# Designing a nanobody against a TfoX N-terminal domain-containing protein

Target, a TfoX N-terminal domain-containing protein from Alphaproteobacteria: MKGKWKQSPPELIAAFDAAIAGRPGVERRQMFGCPCAFLKGNMLSGLFQDQMMVRLSEADRAKASLEAAATPFAPGGRPMREYVVLPPEIVADKRKVGAWLKRAIAHVETMPAKKPPKTKDKA

Starting nanobody, numbered sequentially along its chain: QVQLVETGGGLVQPGGSLRLSCTASGFTFSSSIMTWYRQAPGKQRELVAVITSDSSYINYTDSVRGRFTISRDNTKNMVYLQMNSLKPEDTAVYYCNVYYYDSWGQGTQVTVSS

All structures and outcomes here are computed predictions, and none comes from an experiment.

1. The first variant makes the change Y100K in the binder's CDR3, and its predicted affinity is lower than that of its parent, the starting design. Tyr100 hydrogen-bonds to target Arg61 and rests against target Arg81, whereas the lysine variant cannot be placed reliably on the target. A positive charge is plausibly unwelcome beside these arginines. The starting design remains the parent.

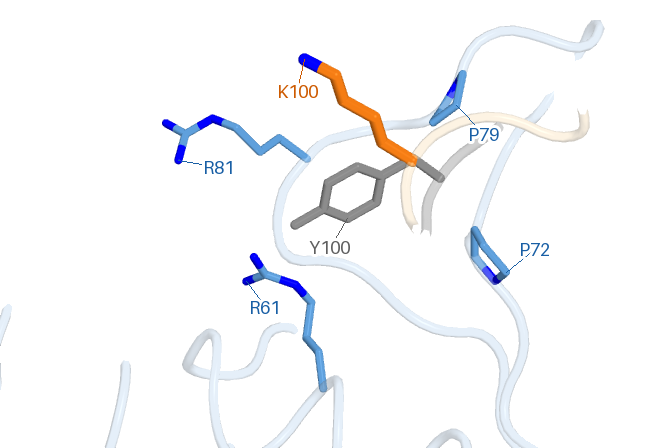
Y100K beside target Arg61 and Arg81, with the old side chain in gray, the new one in orange and target residues in blue. Only one of the repeated predictions is pictured each time, with dashes for its possible hydrogen bonds; the text goes by what most predictions agree on, which may be fewer bonds.

2. S31D in CDR1 comes with Y100F, and the variant scores far below the parent. Binder Ser31 only grazes target Glu58, while phenylalanine at 100 lacks the hydroxyl that tyrosine can offer target Arg61. No dependable binding arrangement emerges, so the loss cannot be traced to either change. Both are dropped.

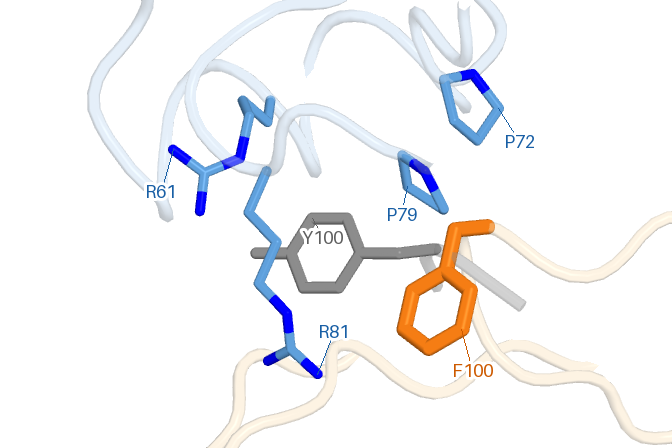
Y100F among target Arg61, Pro72, Pro79 and Arg81.

3. With S53G in CDR2 and Y100F together, predicted affinity decreases sharply. Binder Ser53 hydrogen-bonds to target Glu58 through both backbone and side chain, and glycine has no side chain to contribute. The modelled complex is again uncertain. Suspicion falls on Y100F, shared with the previous variant, but neither variant isolates it. The parent stays.

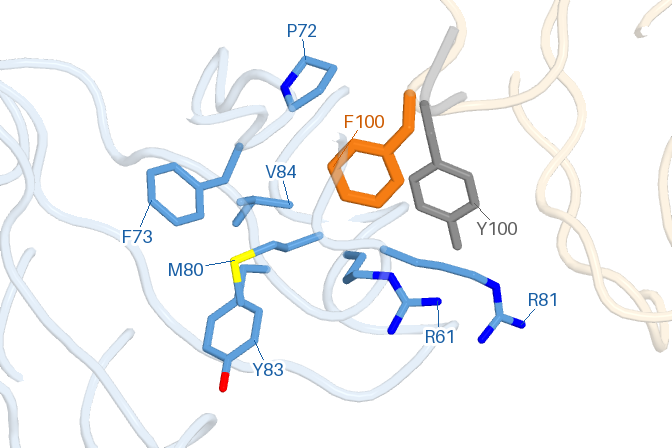
Y100F near target Arg61, Pro72, Arg81 and Val84.

4. The single change Y100V is predicted to bind more tightly. Valine gives up tyrosine's hydrogen bond to target Arg61 and its contact with Arg81, and lies against target Pro79 instead. A compact nonpolar side chain may suit this target loop better than a large ring, even at the price of a hydrogen bond. This variant becomes the parent.

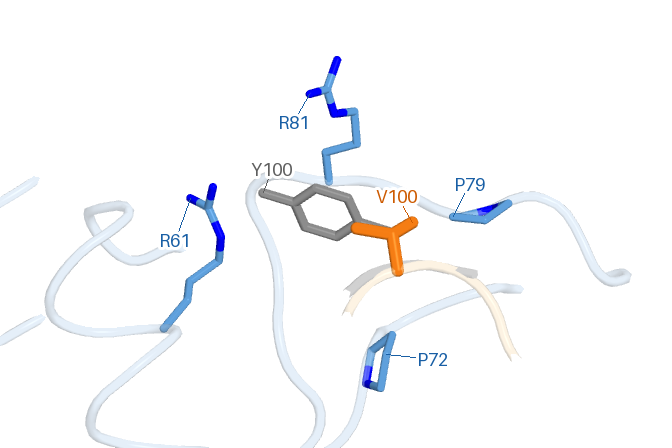
Y100V with target Arg61, Pro79 and Arg81.

5. Combining S32N in CDR1 with D102N in CDR3 increases predicted affinity. Binder Ser32 only brushes target Glu58 and Arg81, but the longer asparagine forms a hydrogen bond to Arg81. Binder residue 102 has no lasting contact with the target before or after. The new bond is the likelier explanation, although removing a negative charge could also matter. Both changes are carried forward.

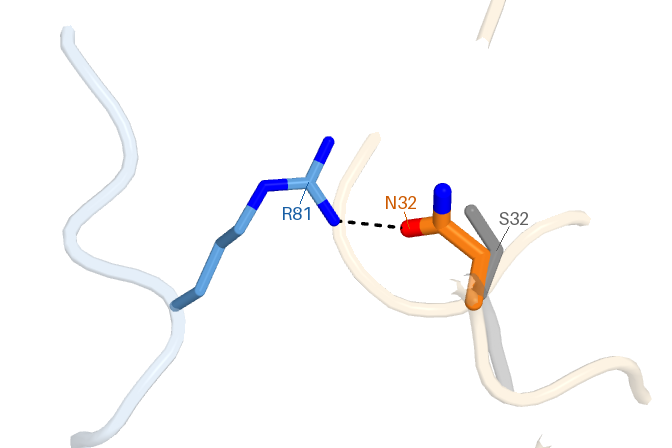
S32N beside target Arg81.

6. S31D is paired with Y99F in CDR3, and the variant scores above the parent. Binder residue 31 goes from glancing contact with target Glu58 and Arg81 to a backbone hydrogen bond with Arg81. Phe99 keeps tyrosine's contacts with target Ser65, Pro72 and Val84 and adds Thr71, while binder Val100 leaves target Pro79. The gain could come from the bond, a better seated ring or both. This is the new parent.

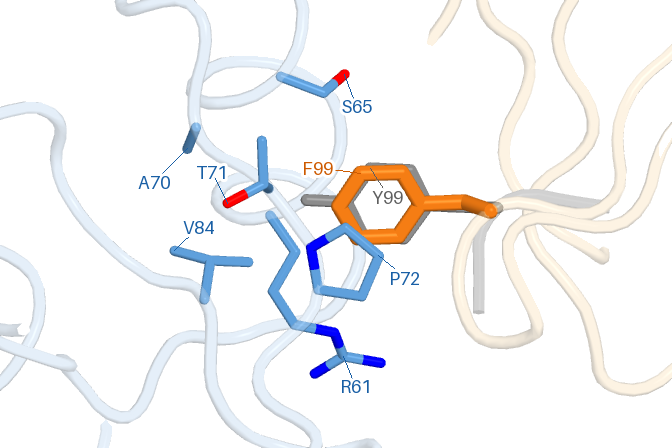
Y99F among target Ser65, Thr71, Pro72 and Val84.

7. A variant carrying D31F and F99A is predicted to bind much more weakly. Phe31 loses the backbone hydrogen bond to target Arg81. Ala99 hardly reaches target Pro72 and abandons Ser65, Thr71 and Val84, and binder Val100 shifts from target Arg81, its partner in the parent, to Pro79. Weakening two parts of the interface at once probably explains the size of the loss. Neither change is kept.

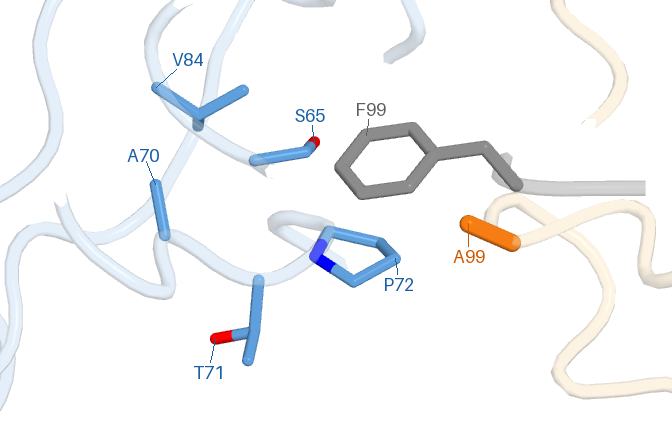
F99A with target Ser65, Thr71, Pro72 and Val84.

8. T52V and D54S, both in CDR2, leave predicted affinity about the same. Valine sits against target Glu58 just as the similarly shaped threonine does. Ser54 removes a negative charge close to that glutamate but makes no persistent contact of its own. Either the threonine hydroxyl and the repulsion matter little, or their effects cancel. The parent is retained.

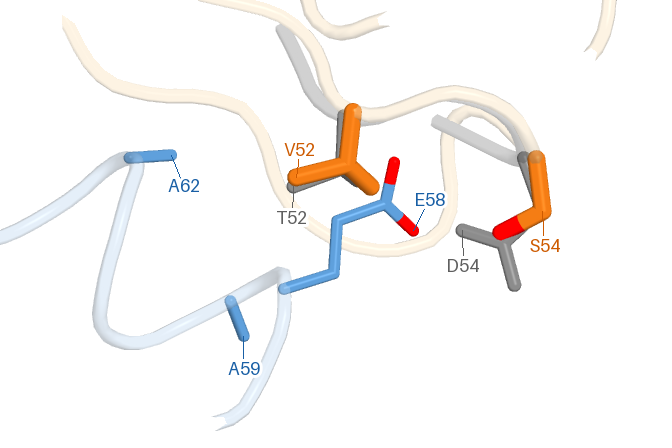
T52V and D54S near target Glu58, Ala59 and Ala62.

9. When D31E accompanies V50D in CDR2, predicted affinity is far lower. In the parent, Asp31 bonds through its backbone to target Arg81, and Val50 meets Ala62 on the target helix. The variant has no trustworthy placement from which to read new contacts. Pressing a charged group against alanine's methyl is a likely cost, though Glu31 may contribute. Both changes are discarded.

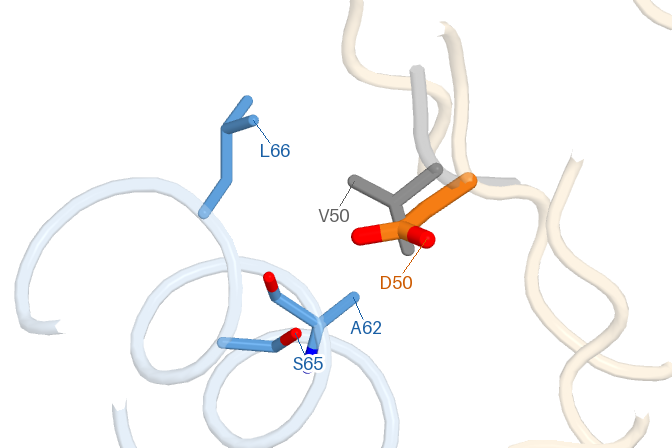
V50D beside target Ala62, Ser65 and Leu66.

10. F99L alone scores below the parent. Leucine keeps target Ser65 and picks up Arg61, but loses Thr71, Pro72 and Val84. Elsewhere, binder Val50 gains contact with target Leu66, and binder Asn32 loses its hydrogen bond to target Arg81. Being hydrophobic seems insufficient at position 99, where a flat ring spans a patch that leucine does not. Phe99 stays.

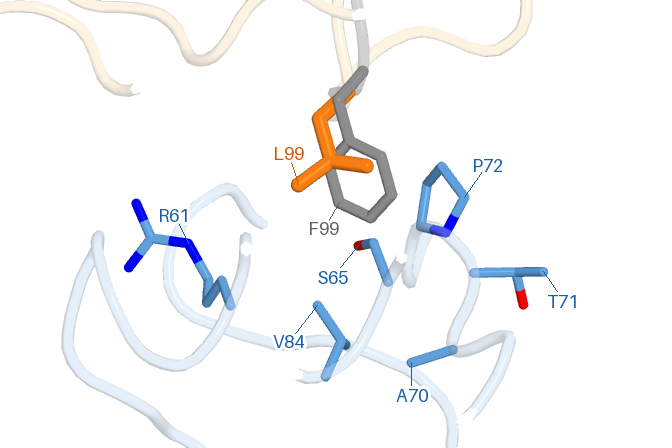
F99L among target Arg61, Ser65, Thr71, Pro72 and Val84.

11. With I33V in CDR1, predicted affinity decreases. Isoleucine lies across Glu58, Arg61 and Ala62 of the target helix, whereas valine reaches only Glu58. Both are nonpolar and branch close to the backbone, so the difference probably comes from the reach of isoleucine's extra carbon. The parent keeps Ile33.

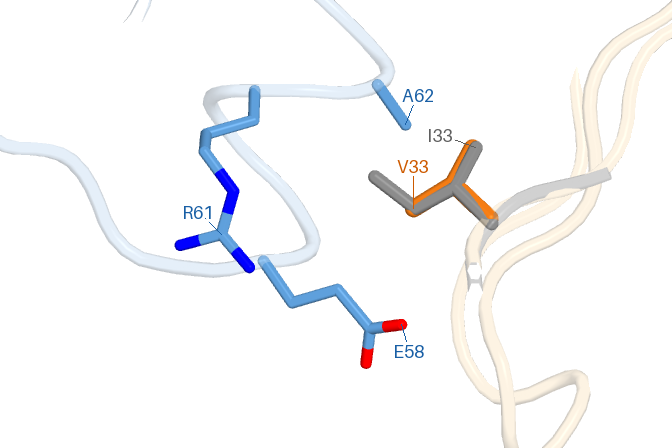
I33V with target Glu58, Arg61 and Ala62.

12. The next variant joins I33W to Y57E in CDR2 and scores far below the parent. Binder Tyr57 covers target Ala59, Ala62 and Lys63, beside the stretch of helix held by Ile33. The new complex is too uncertain to interpret. Tryptophan may be too bulky, and glutamate replaces a broad ring with a charge, but these effects cannot be separated. Neither change is adopted.

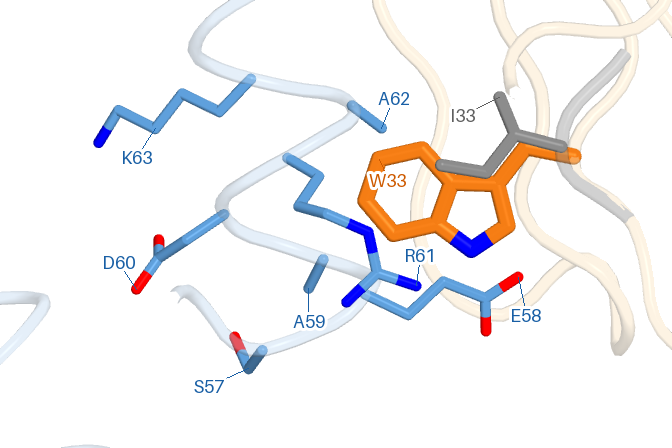
I33W, with the variant laid onto the parent's pose, near target Glu58, Arg61 and Ala62.

13. N32S together with F99L is predicted to bind far more weakly. Ser32 lacks the hydrogen bond to target Arg81 and only skims Glu58. Leu99 contacts target Arg61 alone, while binder Ile33 loses its hold on that arginine. The drop is larger than with F99L by itself, which suggests that Asn32 helps in its own right. The parent is unchanged.

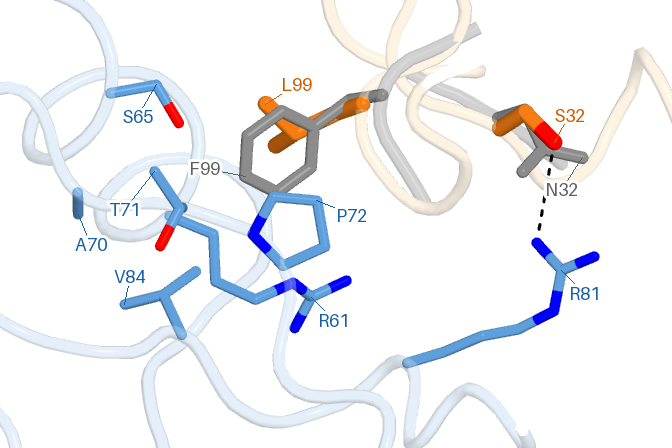
F99L and N32S with target Arg61, Ser65, Pro72 and Arg81.

14. After the single change V50L, predicted affinity is much lower. Leucine still meets target Ala62, but the binder's CDR1 suffers: Asp31 and Asn32 lose their hydrogen bonds to target Arg81, and Ile33 loses target Arg61. The longer side chain may act as a wedge that shifts the binder, so that a conservative substitution disrupts contacts elsewhere. Val50 is retained.

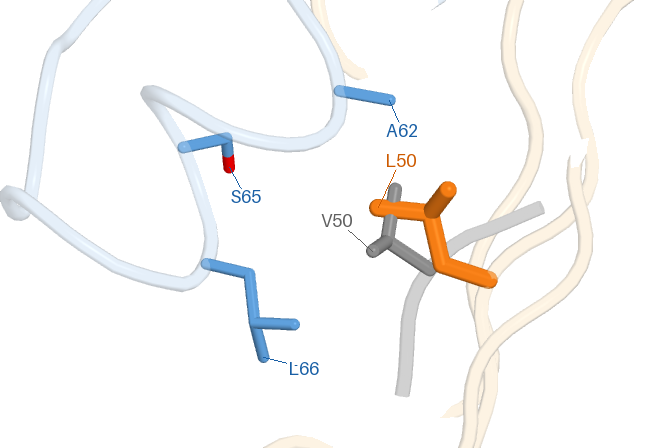
V50L near target Ala62, Ser65 and Leu66.

15. F99Y restores the original tyrosine, and the variant scores below the parent. The ring still contacts target Ser65, Thr71, Pro72 and Val84, and a hydrogen bond to the backbone of target Ala70 appears, so the contacts do not explain the loss. Perhaps taking the hydroxyl out of water costs more than the bond returns. This reversal isolates a benefit of Phe99, which is kept.

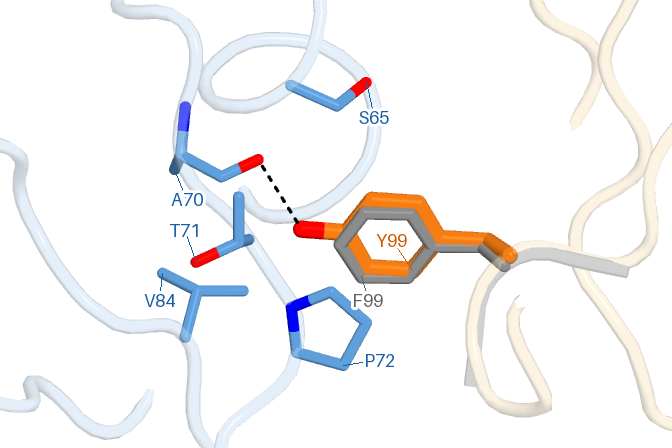
F99Y among target Ser65, Ala70, Thr71, Pro72 and Val84.

16. Predicted affinity decreases when F99M and Y101F are made together in CDR3. Methionine, like leucine, settles against target Arg61 and Ser65 and gives up Thr71, Pro72 and Val84. Binder residue 101 rests on target Pro79 with either ring. The contacts therefore point to position 99, although an effect of Y101F is not excluded. Both changes are dropped.

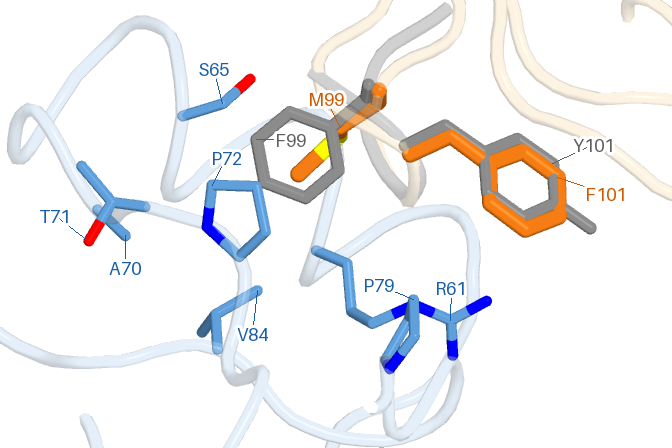
F99M and Y101F with target Arg61, Ser65, Pro72 and Pro79.

17. N32S and V100Y bring back two starting residues, and the variant is predicted to bind more weakly. Tyr100 regains its hydrogen bond to target Arg61 and, like valine, leans on target Arg81. Ser32 trades the bond to Arg81 for a faint contact with target Glu58. The result agrees with variants 4 and 5 without showing how much each reversal costs. The parent stands.

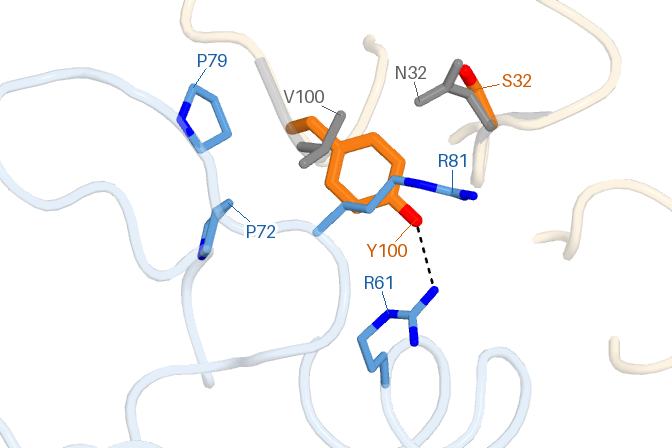
V100Y and N32S beside target Arg61, Pro79 and Arg81.

18. With F99P, predicted affinity is lower. Proline makes only marginal contact with target Pro72 and none with Ser65, Thr71 or Val84, while binder Val100 gains target Pro79. Proline's small ring folds back onto the backbone and presumably cannot fill the space that phenylalanine occupies. The change is not kept.

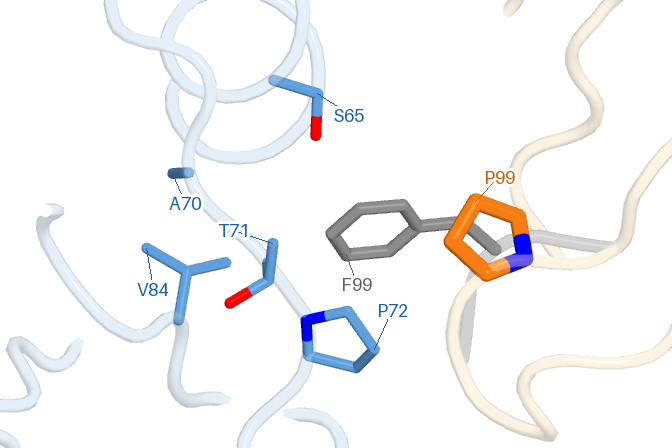
F99P near target Ser65, Thr71, Pro72 and Val84.

19. I33P combined with F99L scores far below the parent. These changes replace the side chain lying over target Glu58, Arg61 and Ala62 and the ring spanning target Ser65, Thr71, Pro72 and Val84. No reliable complex is predicted. Since F99L alone costs less, proline probably adds to the damage by shortening the side chain or distorting CDR1. Neither change is carried forward.

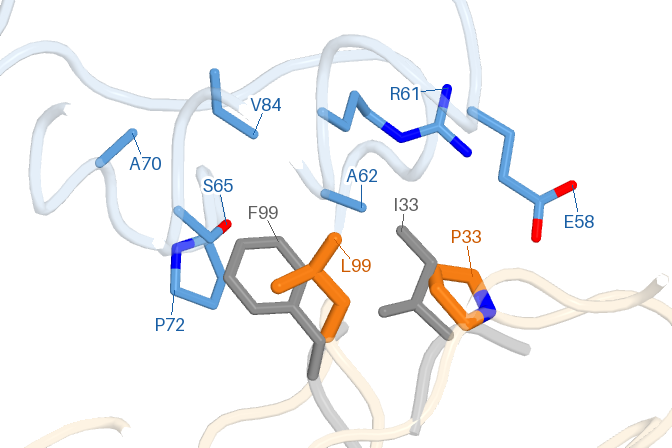
F99L and I33P with target Glu58, Arg61, Ala62, Ser65 and Pro72.

The best design overall is variant 6, which carries S31D, S32N, Y99F, Y100V and D102N and is predicted to bind far more tightly than the starting nanobody, with a confidently modelled interface.

Its sequence: QVQLVETGGGLVQPGGSLRLSCTASGFTFSDNIMTWYRQAPGKQRELVAVITSDSSYINYTDSVRGRFTISRDNTKNMVYLQMNSLKPEDTAVYYCNVFVYNSWGQGTQVTVSS

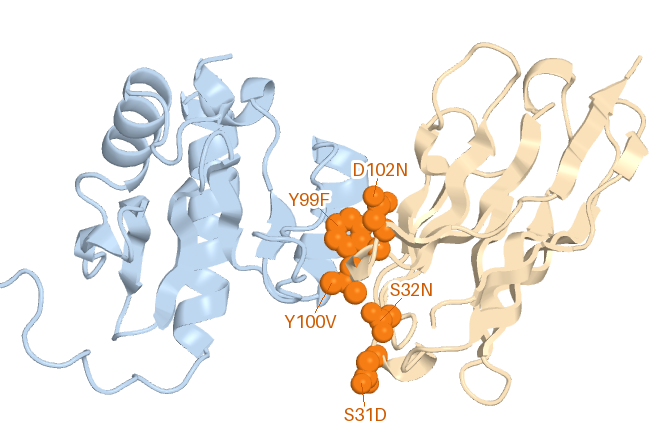
The whole final complex, with the target in pale blue, the binder in pale orange and the side chains that differ from the start as orange spheres.

The predictions favor a binder that fits closely along the target helix from Glu58 to Leu66 while also holding the loop around Arg81. The best supported preference is phenylalanine at binder position 99, spanning target Ser65, Thr71, Pro72 and Val84. Tyrosine, leucine and proline each lower predicted affinity there. Against the helix, the binder's nonpolar side chains need a particular size: isoleucine over the shorter valine at 33, but valine over the longer leucine at 50. Binder Leu47, Tyr57 and Asn59 also cover the helix, and Ser53 hydrogen-bonds to target Glu58, though none of these is changed on its own.

At the target loop, the predictions favor hydrogen bonds to Arg81 from binder Asn32 and the backbone of Asp31, with a compact valine at 100 and a ring at 101 against target Pro79. The separate value of the Asp31 side chain is unresolved, as is that of Asn102. Binder positions 52 and 54 tolerate modest changes made together.

The changes to avoid are lysine at binder position 100 near the target's arginines, extra bulk at 50 and loss of the phenyl ring at 99. A charge at 50, and tryptophan or proline at 33, also look unfavorable, although that evidence comes from paired changes. An added hydrogen bond is no guarantee of higher predicted affinity, since at both 99 and 100 a nonpolar residue scores above a tyrosine that makes one.